Researcher: The site on this N-acetyltransferase domain-containing protein sets a hydrophobic patch among arginines and glutamates, so a binder has to cover a greasy surface while accommodating charges of both signs. Our starting point is an 81-residue minibinder.

Target: MNLHIRPAIETDATLLPAIERSAAALFRRDPELAWLADAEVPDAAQHRARIRQQRVWVAVLEQRVCAFLDAEACGDALHIWEISVYAAAQGRGIGRRLLQTVAEQARRQGFAALTLSTFRQVPWNEPFYQRCGFVTLEGEQLDPRLQQVLAEEARHGLPAARRCAMRLEIANL

Starting binder: MTLAEKIVKDIEKAYDKAEEEYDDDEMIDEVEEEIENIFEDYGVDIEEMDEDDEEDRDFLSEVYFAIYYYLEGNGEFFRKR

A model of the two together, with the target as the first chain:
């Protein structure tokens, strides 16, 4: 498999909405979350702004961009906002390779952790991240920033009982 | 499935069949011809779609990405983006 991971450039932005929409189709497998498969995703202009302002990586499979990870520095943590793999490229470990690359680069830059929010028990969400070393945070483990992330998700219609925040310690990698 | 997803699945099927039957250059031409047939069969005219309309923009994005992915940026449809 000829795969490499690099920082996104602005010309990648036109490719990212289709990748994100393709990944969202998996939610049709969960009756309560099926509406997410048809929800609007950020458009190319929004992705271009994120590439300029945040940290975005792409995975390139045989010269084709097929996946991306969008993250933002939040204090000593690098917070992952989105990770998506195009449906035809799924099942090849590309998501795990993205996380590994980002974790290593974040560690070199002095970050203590990666954080994210995801759906509890959905097979390509919480269980996947647990296999990658993330730990689900409960109760007092949630700092105010992550509490606000989850609160904002609930205001936008994500079912709070189905969501969780997770953390991967990377200082000791 | 959405209309775009049905078309993308048919493009994938056309690609898989052509890859088995043709050399690389002939495979690209065959897949491009099949994409035109797919659009005709679904009654889709991508040149009449409105890029300012969110549904049309999302549809075009999905279909053009599939063409990019399977034809590696070599197809006529990809160059129109």

How do they meet?

Modeller: All the structures and binding outcomes here come from computation, and none from measurement. The binder mainly uses helix 3. Its Phe65 lies against the target's Leu15, Ala18, Ile19 and Tyr86, with its Tyr68 and Tyr69 alongside, while its Asp58 and Glu62 pair with target Arg21. Each variant is built on the best design so far, the reference, and compared with it.

Researcher: Sum up the binding consequence of E62S+A66R.

Modeller: A steep predicted decline. Binder Glu62 packs against target Arg21 and forms a salt bridge with it, while binder Ala66 grazes target Tyr86. Serine gives up the charge, and arginine adds bulk and positive charge near an already basic surface. Either could be responsible, and the variant has no reliable pose to inspect.

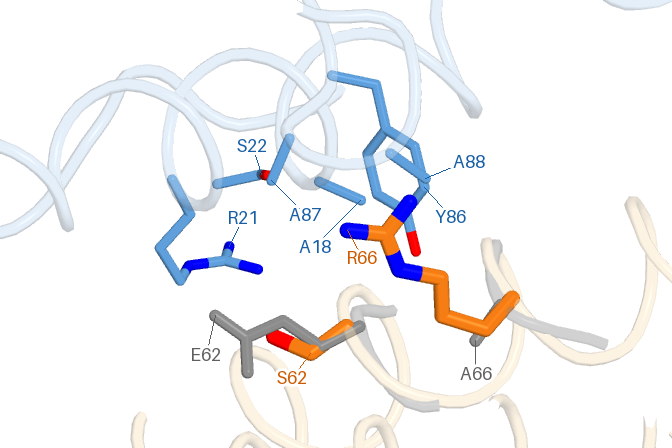
E62S+A66R laid onto the reference pose near target Arg21 and Tyr86, with old side chains gray, new ones orange and target residues blue. Throughout, dashed lines are the polar contacts of just the one model drawn; the discussion ignores those that don't recur across predictions.

Researcher: Would E54K+Y69E be a step backward for this binder?

Modeller: Yes, predicted binding worsens greatly. In the reference, binder Glu54 sits near the like-charged target Glu40. Binder Tyr69 rests against target Arg64, Tyr86 and Ala88, and its backbone hydrogen-bonds to that arginine. The variant cannot be placed with confidence. I suspect the exchange of a broad ring for a carboxylate, which is costly to bury, though the mutations aren't separated.

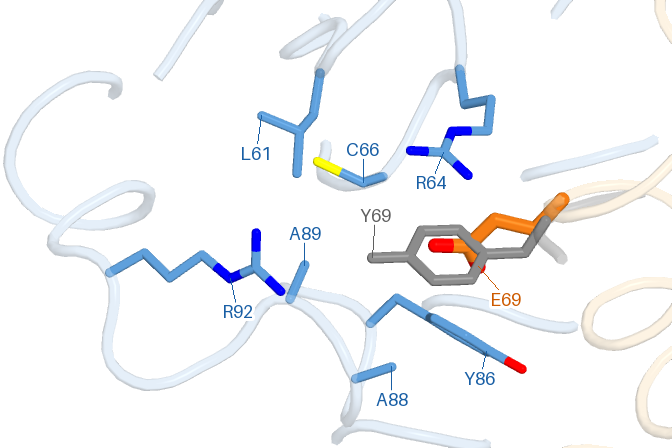
Y69E overlaid on the reference pose, among target Arg64, Tyr86 and Ala88.

Researcher: What happens to binding if we go with Y69H+E72F?

Modeller: It is predicted to get much weaker, with no dependable pose. Binder Tyr69 and Glu72, in the loop after helix 3, both lean on target Arg64. Histidine offers a smaller, more polar ring, and phenylalanine replaces an acid beside that arginine, so both may disturb the same spot.

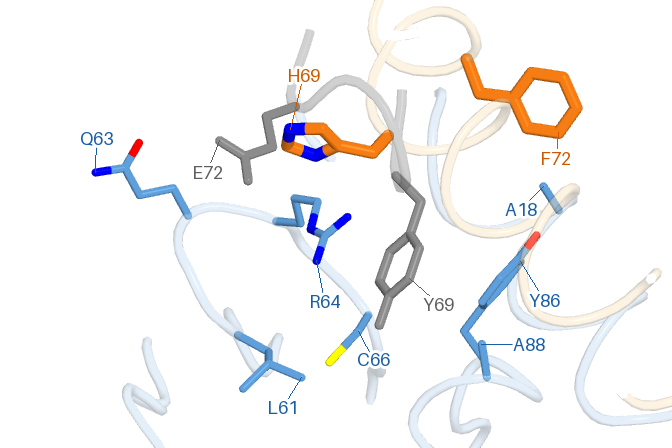
Y69H+E72F with target Leu61, Arg64 and Tyr86.

Researcher: What's the verdict on Y68Q+Y69D?

Modeller: Unfavourable, with far weaker computed binding. Binder Tyr68 packs against target Leu15 and Arg64 and hydrogen-bonds to the backbone of target Val65. Replacing both tyrosines with smaller polar residues plausibly strips away much of the packing surface, and no clear binding arrangement emerges.

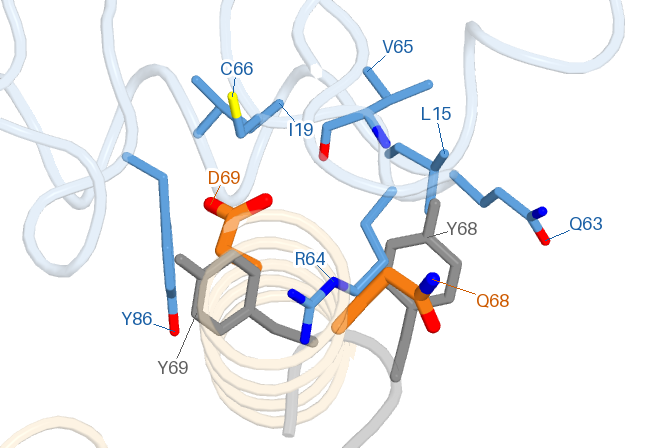
Y68Q+Y69D laid onto the reference pose beside target Leu15, Arg64, Val65 and Tyr86.

Researcher: Briefly, what is the consequence of D58E+Y68F?

Modeller: A large decline in modelled binding. Binder Asp58 forms a salt bridge with target Arg21 and lies near target Glu40. Glutamate keeps its charge but reaches farther. Phenylalanine keeps the ring at binder position 68 but lacks the hydroxyl to bond with target Val65. Both changes look mild, yet the pose becomes uncertain, and neither can be blamed alone.

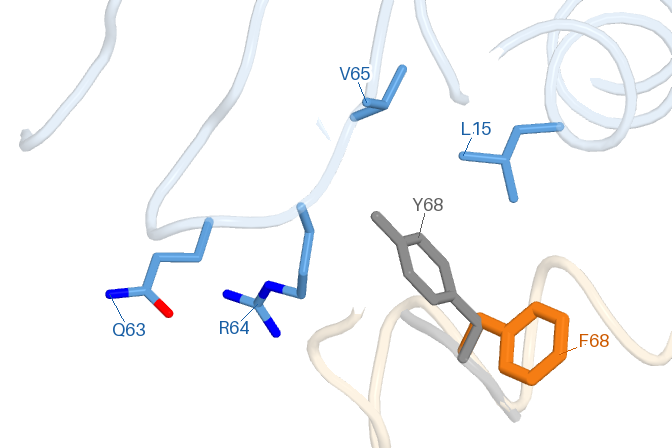
Y68F superimposed on the reference pose near target Leu15, Arg64 and Val65.

Researcher: Would E54K+R57K be a step backward?

Modeller: No, a predicted step forward, and it becomes the reference. On binder helix 3, Lys54 forms a salt bridge with target Glu40, where Glu54 sets acid against acid. Binder Arg57 has no steady partner, whereas Lys57 just brushes target Asp43. Turning repulsion into attraction is the likelier explanation, although the two mutations come together. This also points toward Y69E as the trouble in E54K+Y69E.

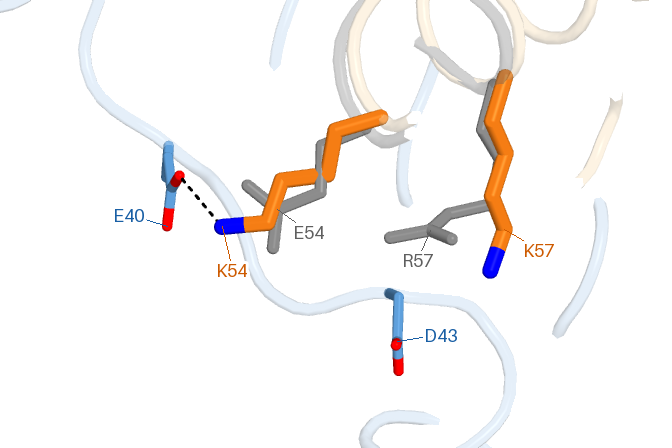
E54K+R57K with target Glu40 and Asp43.

Researcher: What happens if we go with S61N+Y69K?

Modeller: Expected binding drops sharply. Binder Ser61 only skims target Pro17, Ala18 and Arg21, and a larger asparagine might crowd them. Lysine removes the ring at binder position 69 and would bring positive charge toward target Arg64. Without a trustworthy pose, both explanations remain inferences.

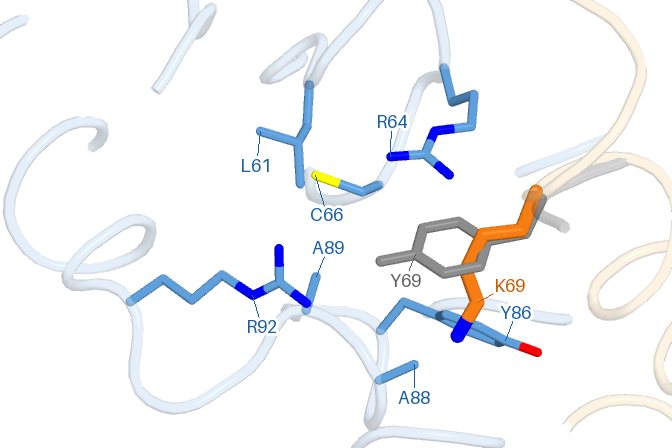
Y69K laid onto the reference pose among target Arg64, Tyr86, Ala88 and Arg92.

Researcher: And the verdict on F65I?

Modeller: Strongly unfavourable for predicted binding, and here a single mutation is responsible. Binder Phe65 spans the patch of target Leu15, Ala18, Ile19 and Tyr86, whereas the isoleucine variant finds no convincing placement. Isoleucine is also hydrophobic, but it is shorter and branches near the backbone, so the patch probably needs the reach and flat face of the ring.

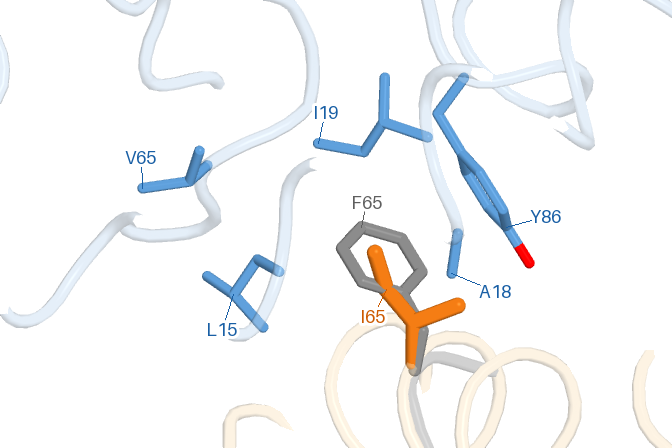
F65I with target Leu15, Ala18, Ile19 and Tyr86.

Researcher: Describe the effect of D58E+F65I in a phrase.

Modeller: A severe predicted decline, again without a settled pose. Lengthening the binder acid that pairs with target Arg21 does not make up for losing the ring. Since F65I is so damaging alone, this says little about D58E itself.

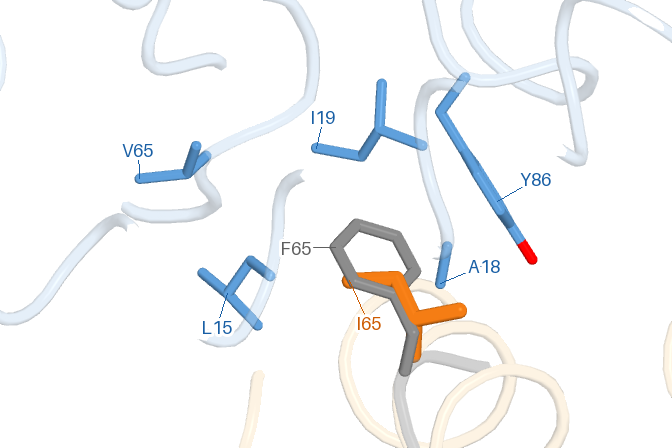
The F65I mutation of D58E+F65I, beside target Leu15, Ile19 and Tyr86.

Researcher: Would D58N+Y68E set the binder back?

Modeller: Yes, computed binding is far worse. Asparagine lacks the charge for the salt bridge to target Arg21. Glutamate has no ring to lay against target Leu15 and, when charged, cannot donate a hydrogen bond to the target's Val65 backbone. Either loss could matter, and the variant's own contacts are unresolved.

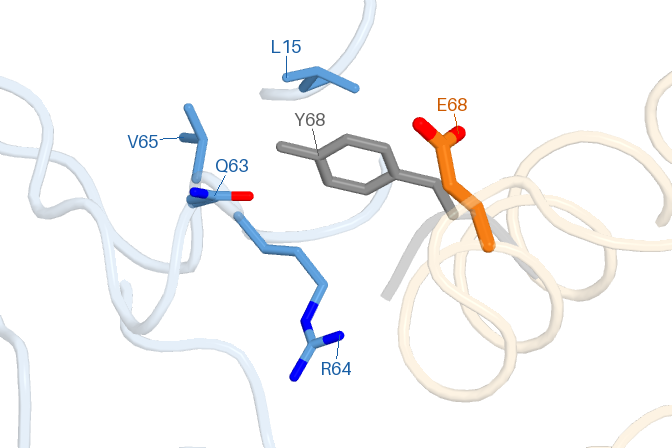
Y68E with target Leu15, Arg64 and Val65.

Researcher: What happens to binding with Y68F+Y70L?

Modeller: It gets much weaker in the prediction, and the pose is unreliable. Binder Tyr70 makes only glancing contact with target Ala88, while binder Tyr68 has the hydrogen bond to target Val65. Both variants containing Y68F fare badly, which suggests the hydroxyl matters, though neither isolates it.

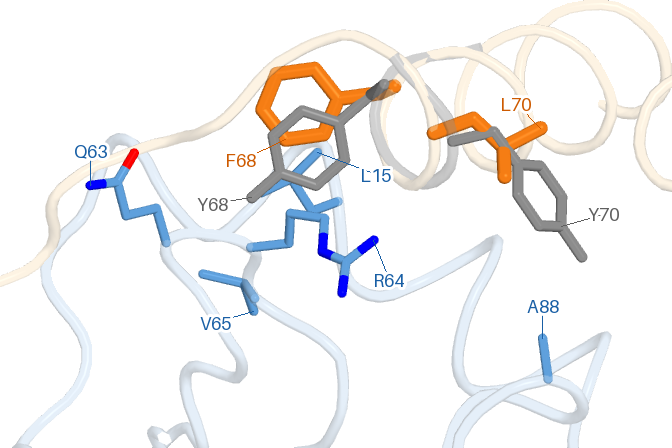
Y68F+Y70L overlaid on the reference pose near target Leu15, Val65 and Ala88.

Researcher: What's the verdict on Y69F?

Modeller: Neutral. Predicted binding is about unchanged, so the reference keeps Tyr69. Binder Phe69 retains the backbone hydrogen bond to target Arg64 and the packing against target Tyr86 and Ala88, trading packing on Arg64 for Ala89. At this position the ring appears sufficient without the hydroxyl.

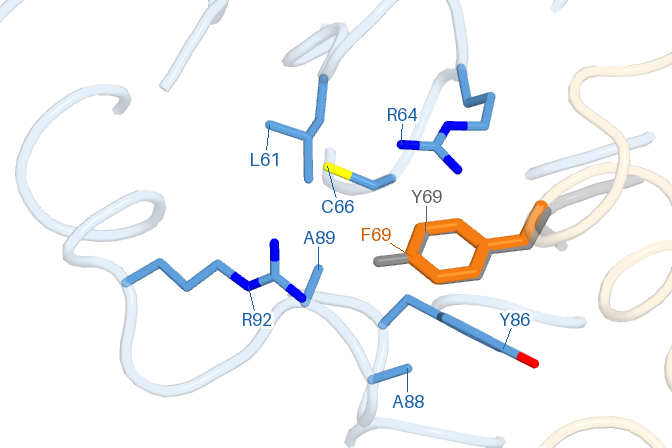
Y69F among target Arg64, Tyr86, Ala88 and Ala89.

Researcher: In short, what is the binding consequence of E5R+Y69F?

Modeller: Essentially none is predicted, and neither mutation is kept. Glu5, on binder helix 1, forms a salt bridge with target Arg28. Arg5 faces that like charge but gains a salt bridge to target Asp38 and a hydrogen bond to the backbone of target Ala37. Binder Phe69 stays packed, while binder Glu62 loses its hold on target Arg21. The gains and losses may cancel.

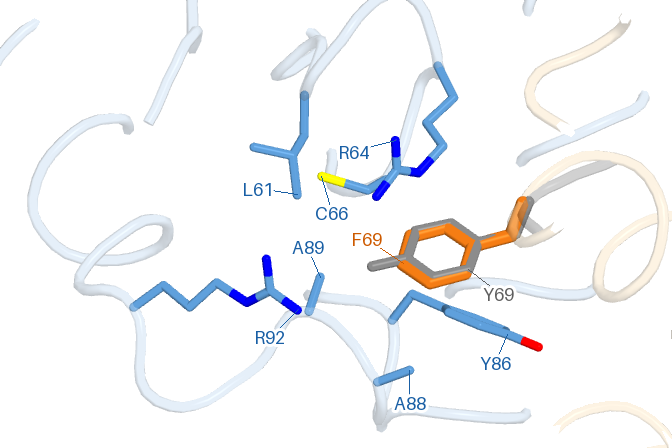
The Y69F mutation of E5R+Y69F, with target Arg64, Tyr86, Ala88 and Ala89.

Researcher: Would S61D+E72K be a step backward?

Modeller: No, modelled binding moves forward, and both mutations join the reference. Binder Asp61 still grazes target Pro17 and Ala18, but no longer Arg21. Binder Lys72 keeps the packing against target Arg64 while losing the salt bridge that Glu72 makes with it in the previous reference. These contacts don't explain the gain, and neither mutation can claim it alone.

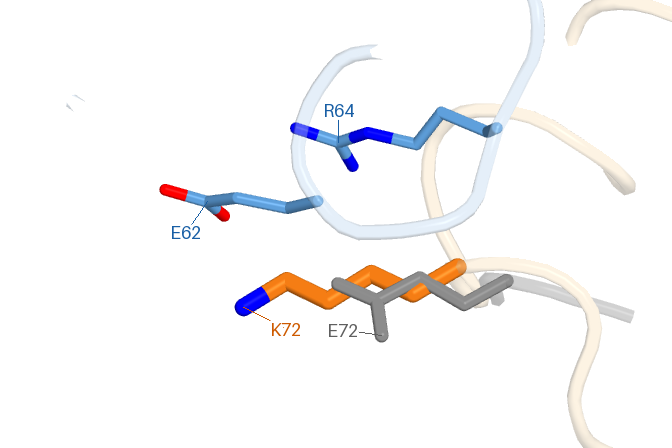
E72K beside target Glu62 and Arg64.

Researcher: What happens if we go with E62D in the binder?

Modeller: Predicted binding improves, and the mutation is kept. Binder Asp62 has the same packing and salt bridge with target Arg21 as the glutamate. Elsewhere, binder Asp58 gains a backbone hydrogen bond to that arginine, and binder Lys54 loses its salt bridge to target Glu40. The shorter acid may let the helix settle more favourably around Arg21.

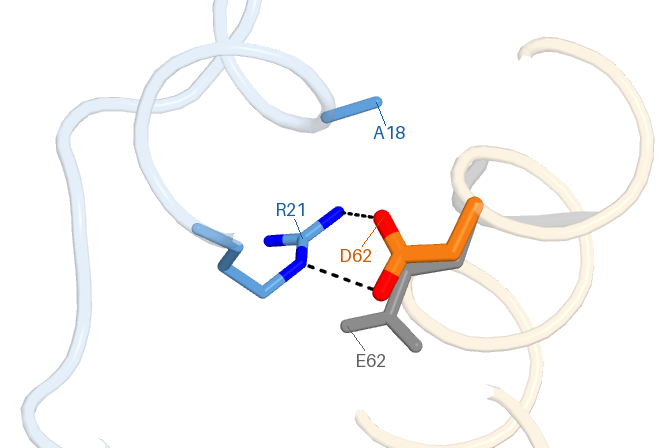
E62D with target Ala18 and Arg21.

Researcher: Which design ranks highest overall?

Modeller: The one carrying E54K+R57K+S61D+E62D+E72K, which is predicted to bind far better than the start and has a confidently modelled interface. In it, binder Lys72 forms a salt bridge with the target's Glu62, and binder Lys54 rests against target Glu40, though near the like charge of target Arg21.

Final binder: MTLAEKIVKDIEKAYDKAEEEYDDDEMIDEVEEEIENIFEDYGVDIEEMDEDDKEDKDFLDDVYFAIYYYLKGNGEFFRKR

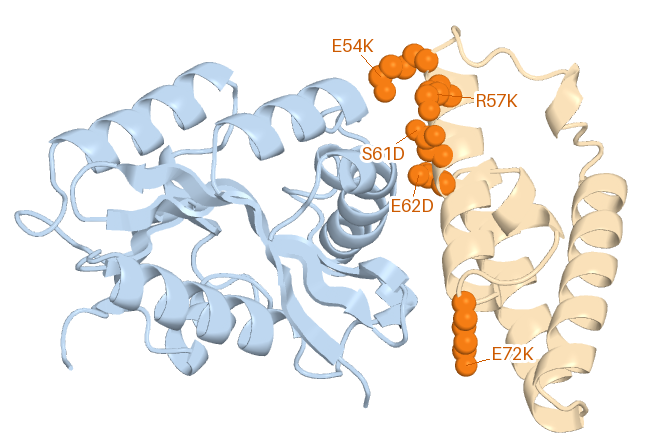
The whole final complex, with the target pale blue, the binder pale orange and side chains that differ from the start as orange spheres.

Researcher: So what does this target want from a binder?

Modeller: The predictions favour three aromatic residues on binder helix 3. Phe65 covers the hydrophobic patch, Tyr68 packs and hydrogen-bonds to the target's Val65 backbone, and either tyrosine or phenylalanine at 69 lies against target Tyr86 and Ala88. They also favour acids at binder positions 58 and 62 around target Arg21, with aspartate preferred at 62. At the edges, the best design puts Lys54 and Lys72 near target glutamates, although each arrives with a second mutation.

The clearest thing to avoid is isoleucine in place of binder Phe65. On the less direct evidence of paired mutations, the predictions also disfavour removing the Tyr68 hydroxyl, putting a charged or smaller polar residue at 69, and neutralising either acid that holds target Arg21.